# Side-chain changes in a minibinder against Protein AbiQ

The target was Protein AbiQ, from Gammaproteobacteria.

Target sequence: MKIRLLTEAAYNRIIILKETMSKKDRGYGVIPIKIKNITFAIPFRSNMAHKHGFKTIFHNGVWNGVDYSKAIIITEDDLQPKAFKLRSEAEYQKVKNNKDKIQRQFEKYVNDYVSQAKLGKLPNLQRFGYTTLINYHEEFGVGDSSI

Starting binder sequence: QPSKAELDRIDAATDAANDLLSYGYKQYAAAVERNAGDRGRVRELTRQFEAIHARHQEVSRRLDSLR

Backbone model:
């Protein structure tokens, strides 16, 4: 599993979208995950208080993690060419050893959001109230193109 | 290789273990605040939380190995 950084151009394009990472998050790595023909970048963060991500390490009373609710759609050109090294080797090993779980959980998160959105239902606010997936209805075929 | 039902149970146990660590920290932090002037009591509370954290690390490692 390679952890990457966004290019400055990709970051600047992305920060204007709803619910995305703040400017302070640009220094964090992302995990690229492909679902069918769409590649997502899923960010590492500190203080992940919700359960819509993969908890990595516990430090100073808070969980760090990989936040599924802050995933963005990217292409390879949006990623810096070399791997990003996390400051914590323990966090890296936790993610590396759970690659399949992260893939499975993120696919479910995306599929559940898309299914709910295609039915015209209000999103589950506890699960999806702050999700970046709201930016990608065209890519998911949601809205004007009903089921 | 674990079945889907076994993976679901392992995931639930992992979530529960993480919740217990978070709860244990909150109780520890509150107790430290209540006992701020008692250094001996704070040291004992810290040792108790460190044991909880170490136990969580062992449980988490074992759960990861079952996947």
């Amino acid at each position: 599993m390679k952890i990457r950084l966004l290019t400055e151009a990709a970051y600047n394009r992305i920060i204007i979208l709803k619910e995305t990472m703040s400017k302070k998050d640009r220094g964090y790595g992302v995990i690229p995950i492909k679902i069918k023909n769409i590649t997502f970048a899923i960010p590492f963060r500190s203080n992940m208080a919700h359960k819509h991500g993969f908890k990595t390490i516990f430090h100073n009373g808070v969980w760090n993690g990989v936040d599924y609710s802050k995933a963005i759609i990217i292409t390879e050109d949006d990623l810096q060419p070399k791997a990003f090294k996390l400051r914590s080797e323990a966090e890296y090993q936790k993610v590396k050893n759970n690659k399949d779980k992260i893939q499975r959980q993120f696919e479910k998160y995306v599929n559940d959001y898309v299914s709910q959105a295609k039915l015209g239902k209000l999103p589950n606010l506890q699960r999806f109230g702050y999700t970046t997936l709201i930016n990608y209805h065209e890519e998911f075929g949601v809205g004007d193109s009903s089921i | 290789q674990p079945s889907k039902a076994e993976l679901d149970r392992i995931d639930a146990a992992t979530d529960a273990a993480n919740d217990l660590l978070s709860y244990g920290y909150k109780q520890y932090a509150a107790a430290v605040e209540r006992n701020a002037g008692d250094r001996g009591r704070v040291r004992e509370l810290t040792r108790q939380f460190e044991a909880i954290h170490a136990r969580h690390q062992e449980v988490s490692r074992r759960l990861d190995s079952l996947r």

All structures and outcomes here were computed from models of the interface, not measured.

## Candidate 1: L21R

The starting binder served as the first template, the best design so far on which changes were made. L21R put arginine in place of a helix 1 leucine that rested against the target's F58 and W63.

Computed binding went down, and the candidate could not be placed reliably on the target. A charged group was probably a poor substitute for a hydrocarbon lying against two aromatic rings.

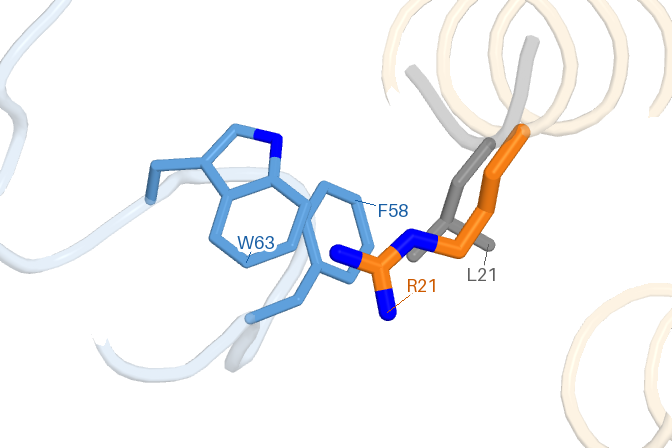
L21R overlaid on the earlier pose, with the old side chain in gray, the new one in orange and the target's F58 and W63 in blue. The close-ups each come from a single predicted structure, whose polar contacts are dashed; the text counts only contacts that most of the models share.

## Candidate 2: S22G

The binder's S22, also in helix 1, formed a hydrogen bond with the target's W63. S22G removed its side chain.

This change was predicted to diminish binding and left the binder's position uncertain, so serine stayed. Glycine has no hydroxyl to offer and tends to loosen helices, and either effect could have contributed.

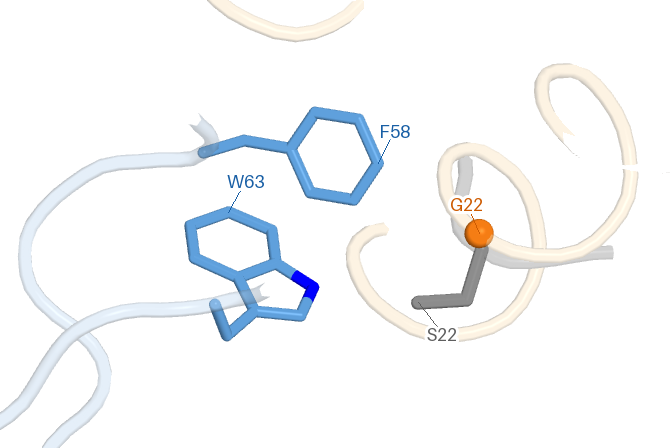
S22G beside the target's F58 and W63.

## Candidate 3: L21F

L21F exchanged the leucine touching the target's F58 and W63 for a larger, aromatic hydrophobe.

Computed binding fell, with no dependable model of the complex. Taken with L21R, this suggested that hydrophobicity alone was not enough at binder position 21, and that leucine's size and branched shape mattered too.

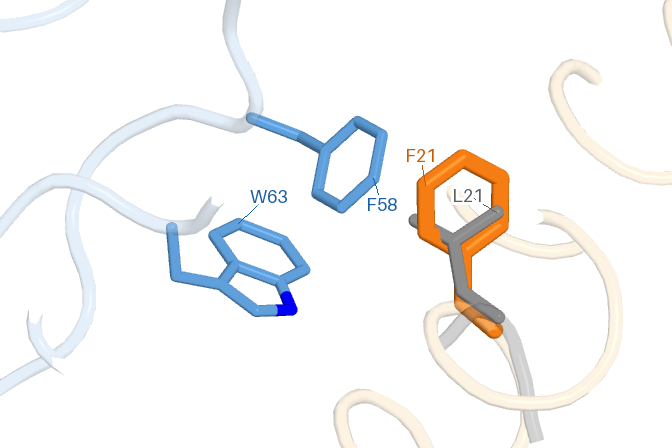
L21F next to the target's F58 and W63.

## Candidate 4: R9L/S22T

Two changes were made in helix 1. R9L replaced an arginine with no lasting target contact, and S22T added a methyl group to the serine that hydrogen-bonded to the target's W63.

The pair was predicted to diminish binding, and no clear bound arrangement emerged. Threonine keeps a hydroxyl, but its branch near the backbone may have crowded the site or strained the helix. An effect of R9L could not be excluded.

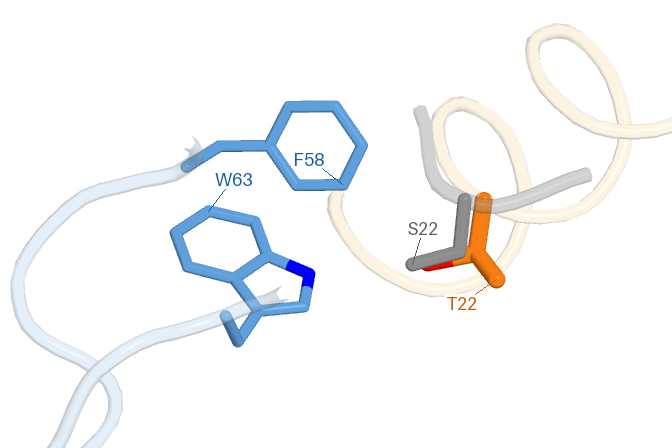
S22T overlaid on the earlier pose, near the target's F58 and W63.

## Candidate 5: N18H/L21F/F49L

In helix 1, the binder's N18 lay against the target's K55 and W63, and its L21 against the target's F58 and W63. Its F49, in helix 2, only grazed that same F58. They became histidine, phenylalanine and leucine, respectively.

Computed binding dropped, and the new contacts were too uncertain to read. L21F had already been unfavorable alone, and the other two changes did not rescue it.

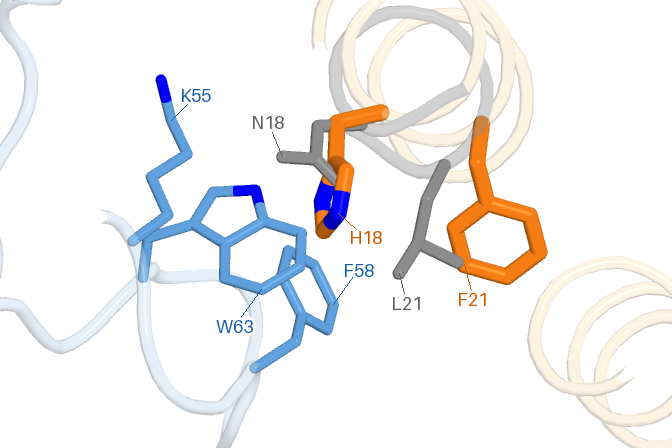
N18H and L21F on the earlier pose, with the target's K55, F58 and W63.

## Candidate 6: Y25K

Farther along helix 1, the binder's Y25 leaned on the target's F58 and loop residue G61. Y25K traded its ring for a flexible, positively charged chain.

Lysine was predicted to diminish binding and gave no trustworthy placement, leaving the starting design as the template. A flat ring can cover both an aromatic neighbor and the exposed backbone of a glycine, which lysine probably did less well.

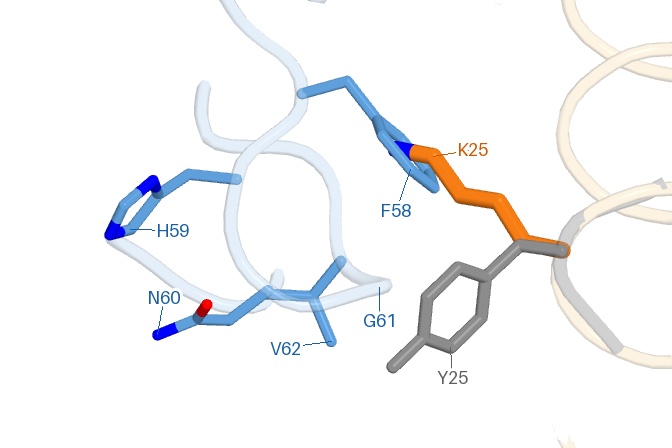
Y25K on the earlier pose, beside the target's F58, H59, N60, G61 and V62.

## Candidate 7: D11W/H56K/D64W

In helix 1, the binder's D11 lay against the target's K101 and formed salt bridges with it and R104. In helix 2, the binder's H56 touched the target's W63, and its D64 paired with the target's K94. Both aspartates became tryptophan, and the histidine became lysine.

Computed binding went down, and the binder found no convincing position. Removing two negative charges while adding a positive one plausibly suited this basic surface poorly, although the added bulk could also have mattered.

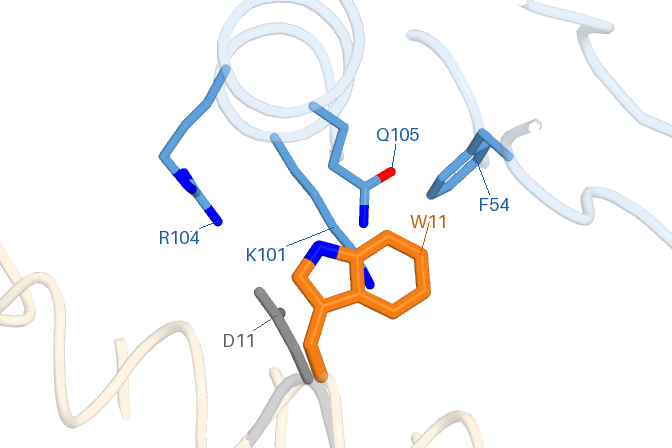
D11W on the earlier pose, among the target's F54, K101, R104 and Q105.

## Candidate 8: E6Q/D8W/N18D

E6Q and D8W replaced two acidic residues early in helix 1, neither in steady contact with the target. N18D gave a negative charge, with little change in shape, to the residue lying against the target's K55 and W63.

Computed binding went up, and this candidate became the template. The binder's D18 kept the same neighbors, while its Q6 and W8 made no lasting contact. Elsewhere, the binder's D15 and D19 gained salt bridges to the target's K101 and K55, respectively, and its D11 lost the bridge to that K101.

An extra acid near the target's K55 may have helped helix 1 settle against the lysines, but none of the three changes was tried alone.

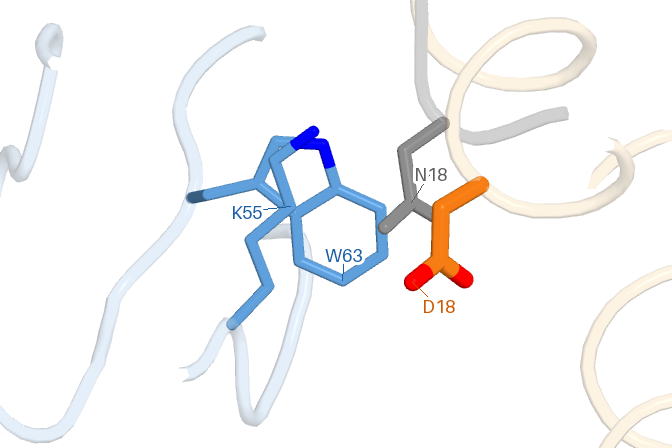
N18D with the target's K55 and W63.

## Candidate 9: D18E/D19E/F49Q

In the new template, D18 touched the target's K55 and W63, and D19 formed a salt bridge with that lysine. D18E and D19E lengthened each acid by one carbon, while F49Q put a polar amide where a ring had brushed the target's F58.

Computed binding fell steeply, and the complex could not be modelled with confidence. Since the charge was unchanged, the loss probably reflected the altered reach of the acids, the missing hydrophobic ring, or both.

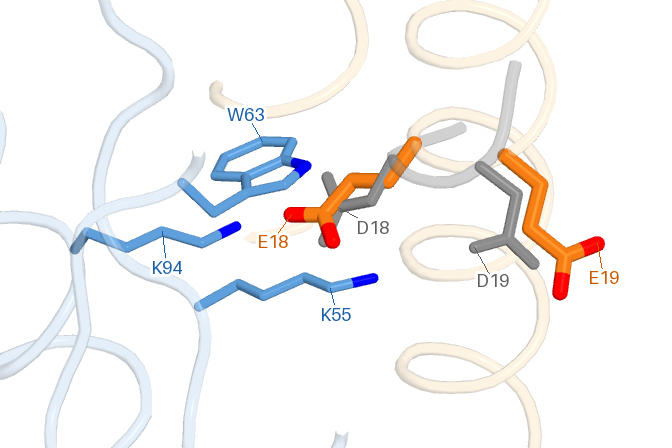
D18E and D19E on the earlier pose, with the target's K55, W63 and K94.

## Candidate 10: D11P/D18A

The binder's D11, which rested on the target's K101 and paired with its R104, became proline. The binder's D18, against the target's K55 and W63, became alanine.

Together they were predicted to diminish binding greatly, with no reliable placement. Two acids were gone from a face that met positive charges. Proline, which lacks the backbone hydrogen a helix needs, may also have distorted helix 1.

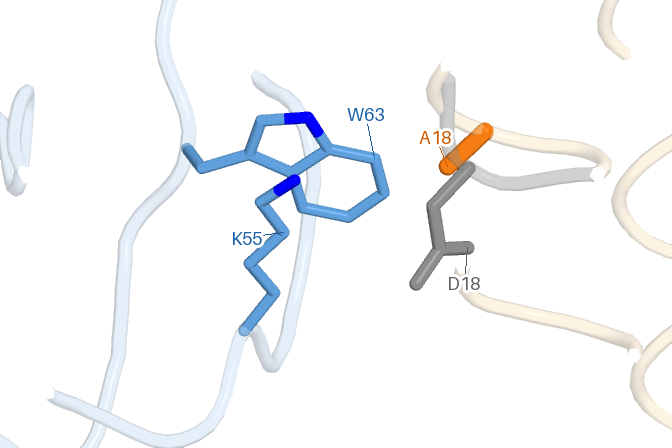
D18A on the earlier pose, beside the target's K55 and W63.

## Candidate 11: D18L/Y25M

D18L placed a hydrophobe next to the target's K55 and W63. Y25M substituted methionine for the tyrosine that, in this template, touched the target's F58, N60 and G61.

A large drop in computed binding followed, and the bound geometry was unresolved. Losing the acid near a lysine and losing the ring against the loop were both plausible causes.

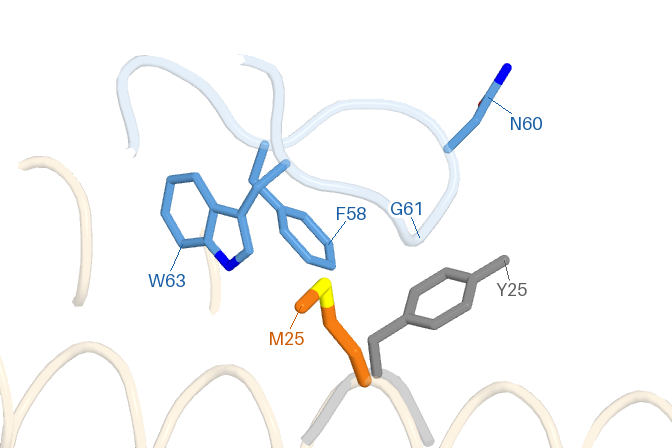
Y25M on the earlier pose, with the target's F58, N60, G61 and W63.

## Candidate 12: L21W/F49D/D64P

L21W enlarged the residue touching the target's F58 and W63, and F49D put an acid at the edge of that F58. D64P replaced a helix 2 aspartate that formed a salt bridge with the target's K94 and a hydrogen bond with its N98.

This combination was predicted to diminish binding sharply and yielded no credible complex. Tryptophan may have fitted poorly, like the other large replacements for the binder's L21. A charge beside the aromatic patch and a proline in a helix were further possible costs.

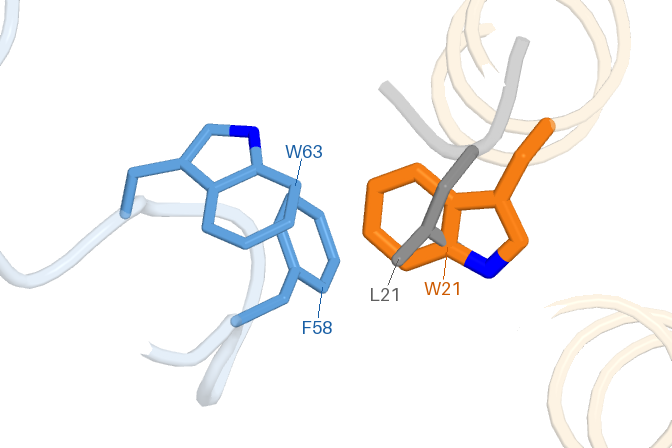
L21W on the earlier pose, beside the target's F58 and W63.

## Candidate 13: Y25K/H56M

Y25K replaced the ring lying along the target's F58, N60 and G61. H56M replaced the helix 2 histidine that touched the target's W63.

Computed binding went far down, without a dependable placement, so candidate 8 remained the template. Y25K had been unfavorable alone, but on a different template, so the larger loss could not simply be assigned to H56M.

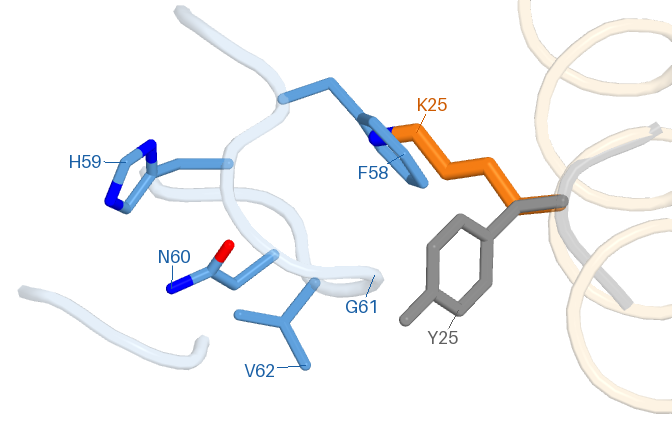
Y25K on the earlier pose, along the target's residues F58 through V62.

## Candidate 14: D64Q

The binder's D64 paired with the target's K94 and hydrogen-bonded to its N98. D64Q made this side chain neutral and one carbon longer.

The change was predicted to boost binding greatly and was carried into the template. The binder's Q64 gave up the salt bridge but hydrogen-bonded to the target's N98 and the backbone of its N97. In helix 1, W8 now rested on the target's R104, D15 hydrogen-bonded to the target's Q105, and D19 gained a salt bridge to the target's K51. The binder's R67 lost a hydrogen bond to the target's N98, but also no longer sat near the like charge of the target's K101.

Glutamine reaches farther than aspartate and can donate as well as accept hydrogen bonds. That may have allowed a better seating of the whole binder, worth more than one salt bridge.

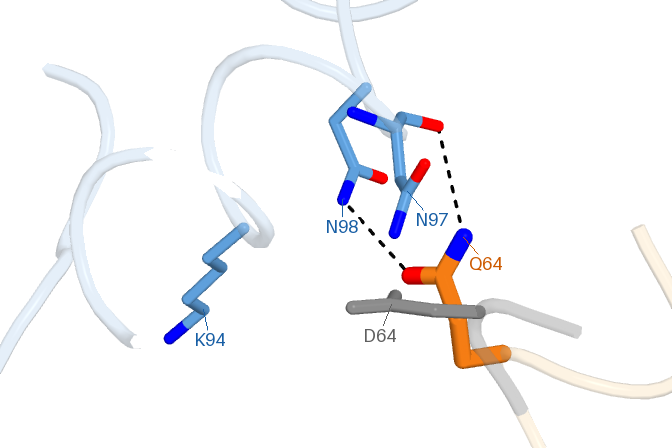
D64Q with the target's K94, N97 and N98.

## Candidate 15: L7V/G24Q

Both changes lay in helix 1. L7V shortened a leucine that just reached the target's D100, and G24Q added a side chain where there had been no stable target contact.

Computed binding rose, and both changes joined the template. The binder's V7 still only skimmed the target's D100, and its Q24 found no steady partner, so these contacts did not explain the gain. Replacing glycine may have steadied the helix, but that change was not isolated.

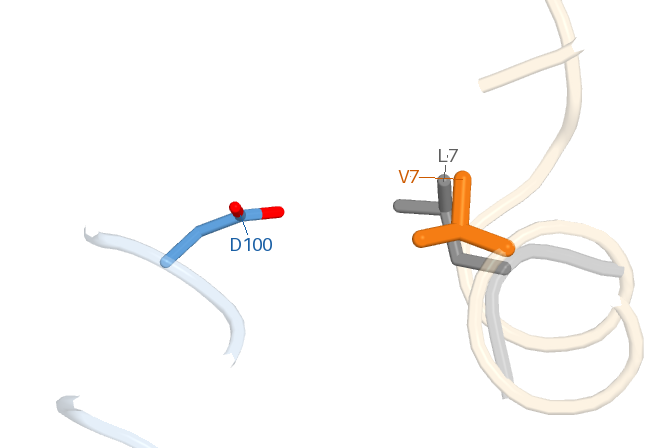
L7V near the target's D100.

## Candidate 16: Y25S/Q64R

Y25S shrank the tyrosine resting on the target's F58 and G61. Q64R put a positive charge in place of the glutamine hydrogen-bonded to the target's N98.

The pair was predicted to diminish binding severely, gave no clear placement and was not kept. Serine probably could not cover the surface that the ring had, and arginine may have been repelled by nearby target lysines.

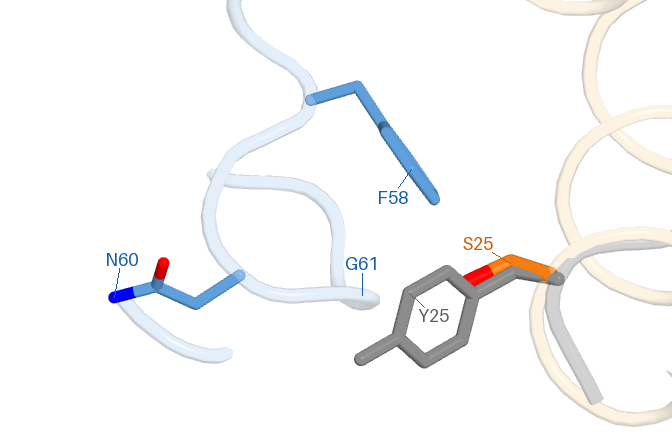
Y25S on the earlier pose, beside the target's F58, N60 and G61.

## The resulting design: E6Q/L7V/D8W/N18D/G24Q/D64Q

Candidate 15 was the best design overall. Its computed binding was far above that of the start, and its interface was predicted with confidence.

Final binder sequence: QPSKAQVWRIDAATDAADDLLSYQYKQYAAAVERNAGDRGRVRELTRQFEAIHARHQEVSRRLQSLR

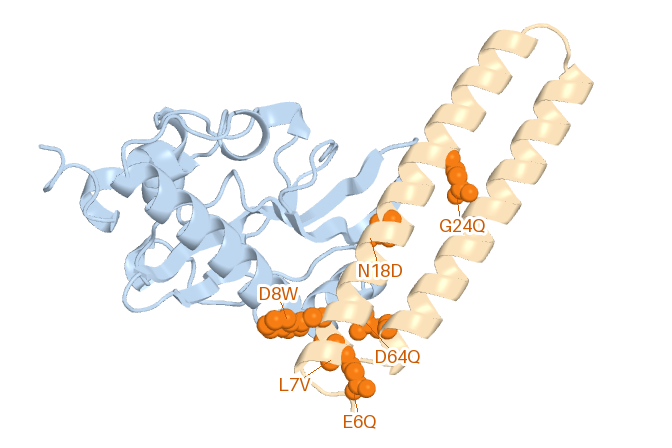
The whole final complex, with the target in pale blue, the binder in pale orange and the side chains that differ from the start as orange spheres.

## What the predictions favored against AbiQ

The predictions favored a close fit around the target's F58 and W63. On the binder, this meant a medium-sized aliphatic residue at L21, a small hydrogen-bonding one at S22 and an aromatic ring at Y25, each supported by single changes. The rings of the binder's F49 and H56 completed the patch, though they were changed only in combination.

Beside this patch, the preferred designs offered short acids to the target's basic residues. The binder's D11 paired with target R104, D15 with target K101, and D19 with target K51 and K55. The binder's D18 lay against target K55 and W63, and its W8 against target R104.

At binder position 64, a neutral amide bonded to the target's N98 was favored over an acid. In the final model, the nearby binder residue R67 hydrogen-bonded to the backbone of the target's N97 and formed a salt bridge with the target's D100.

The predictions argued against larger or charged residues at binder position 21, glycine at 22 and loss of the ring at 25. With less certainty, because the changes came in groups, they also disfavored removing or lengthening the interface acids of helix 1, placing proline in either helix, and adding positive charge at binder positions 56 or 64.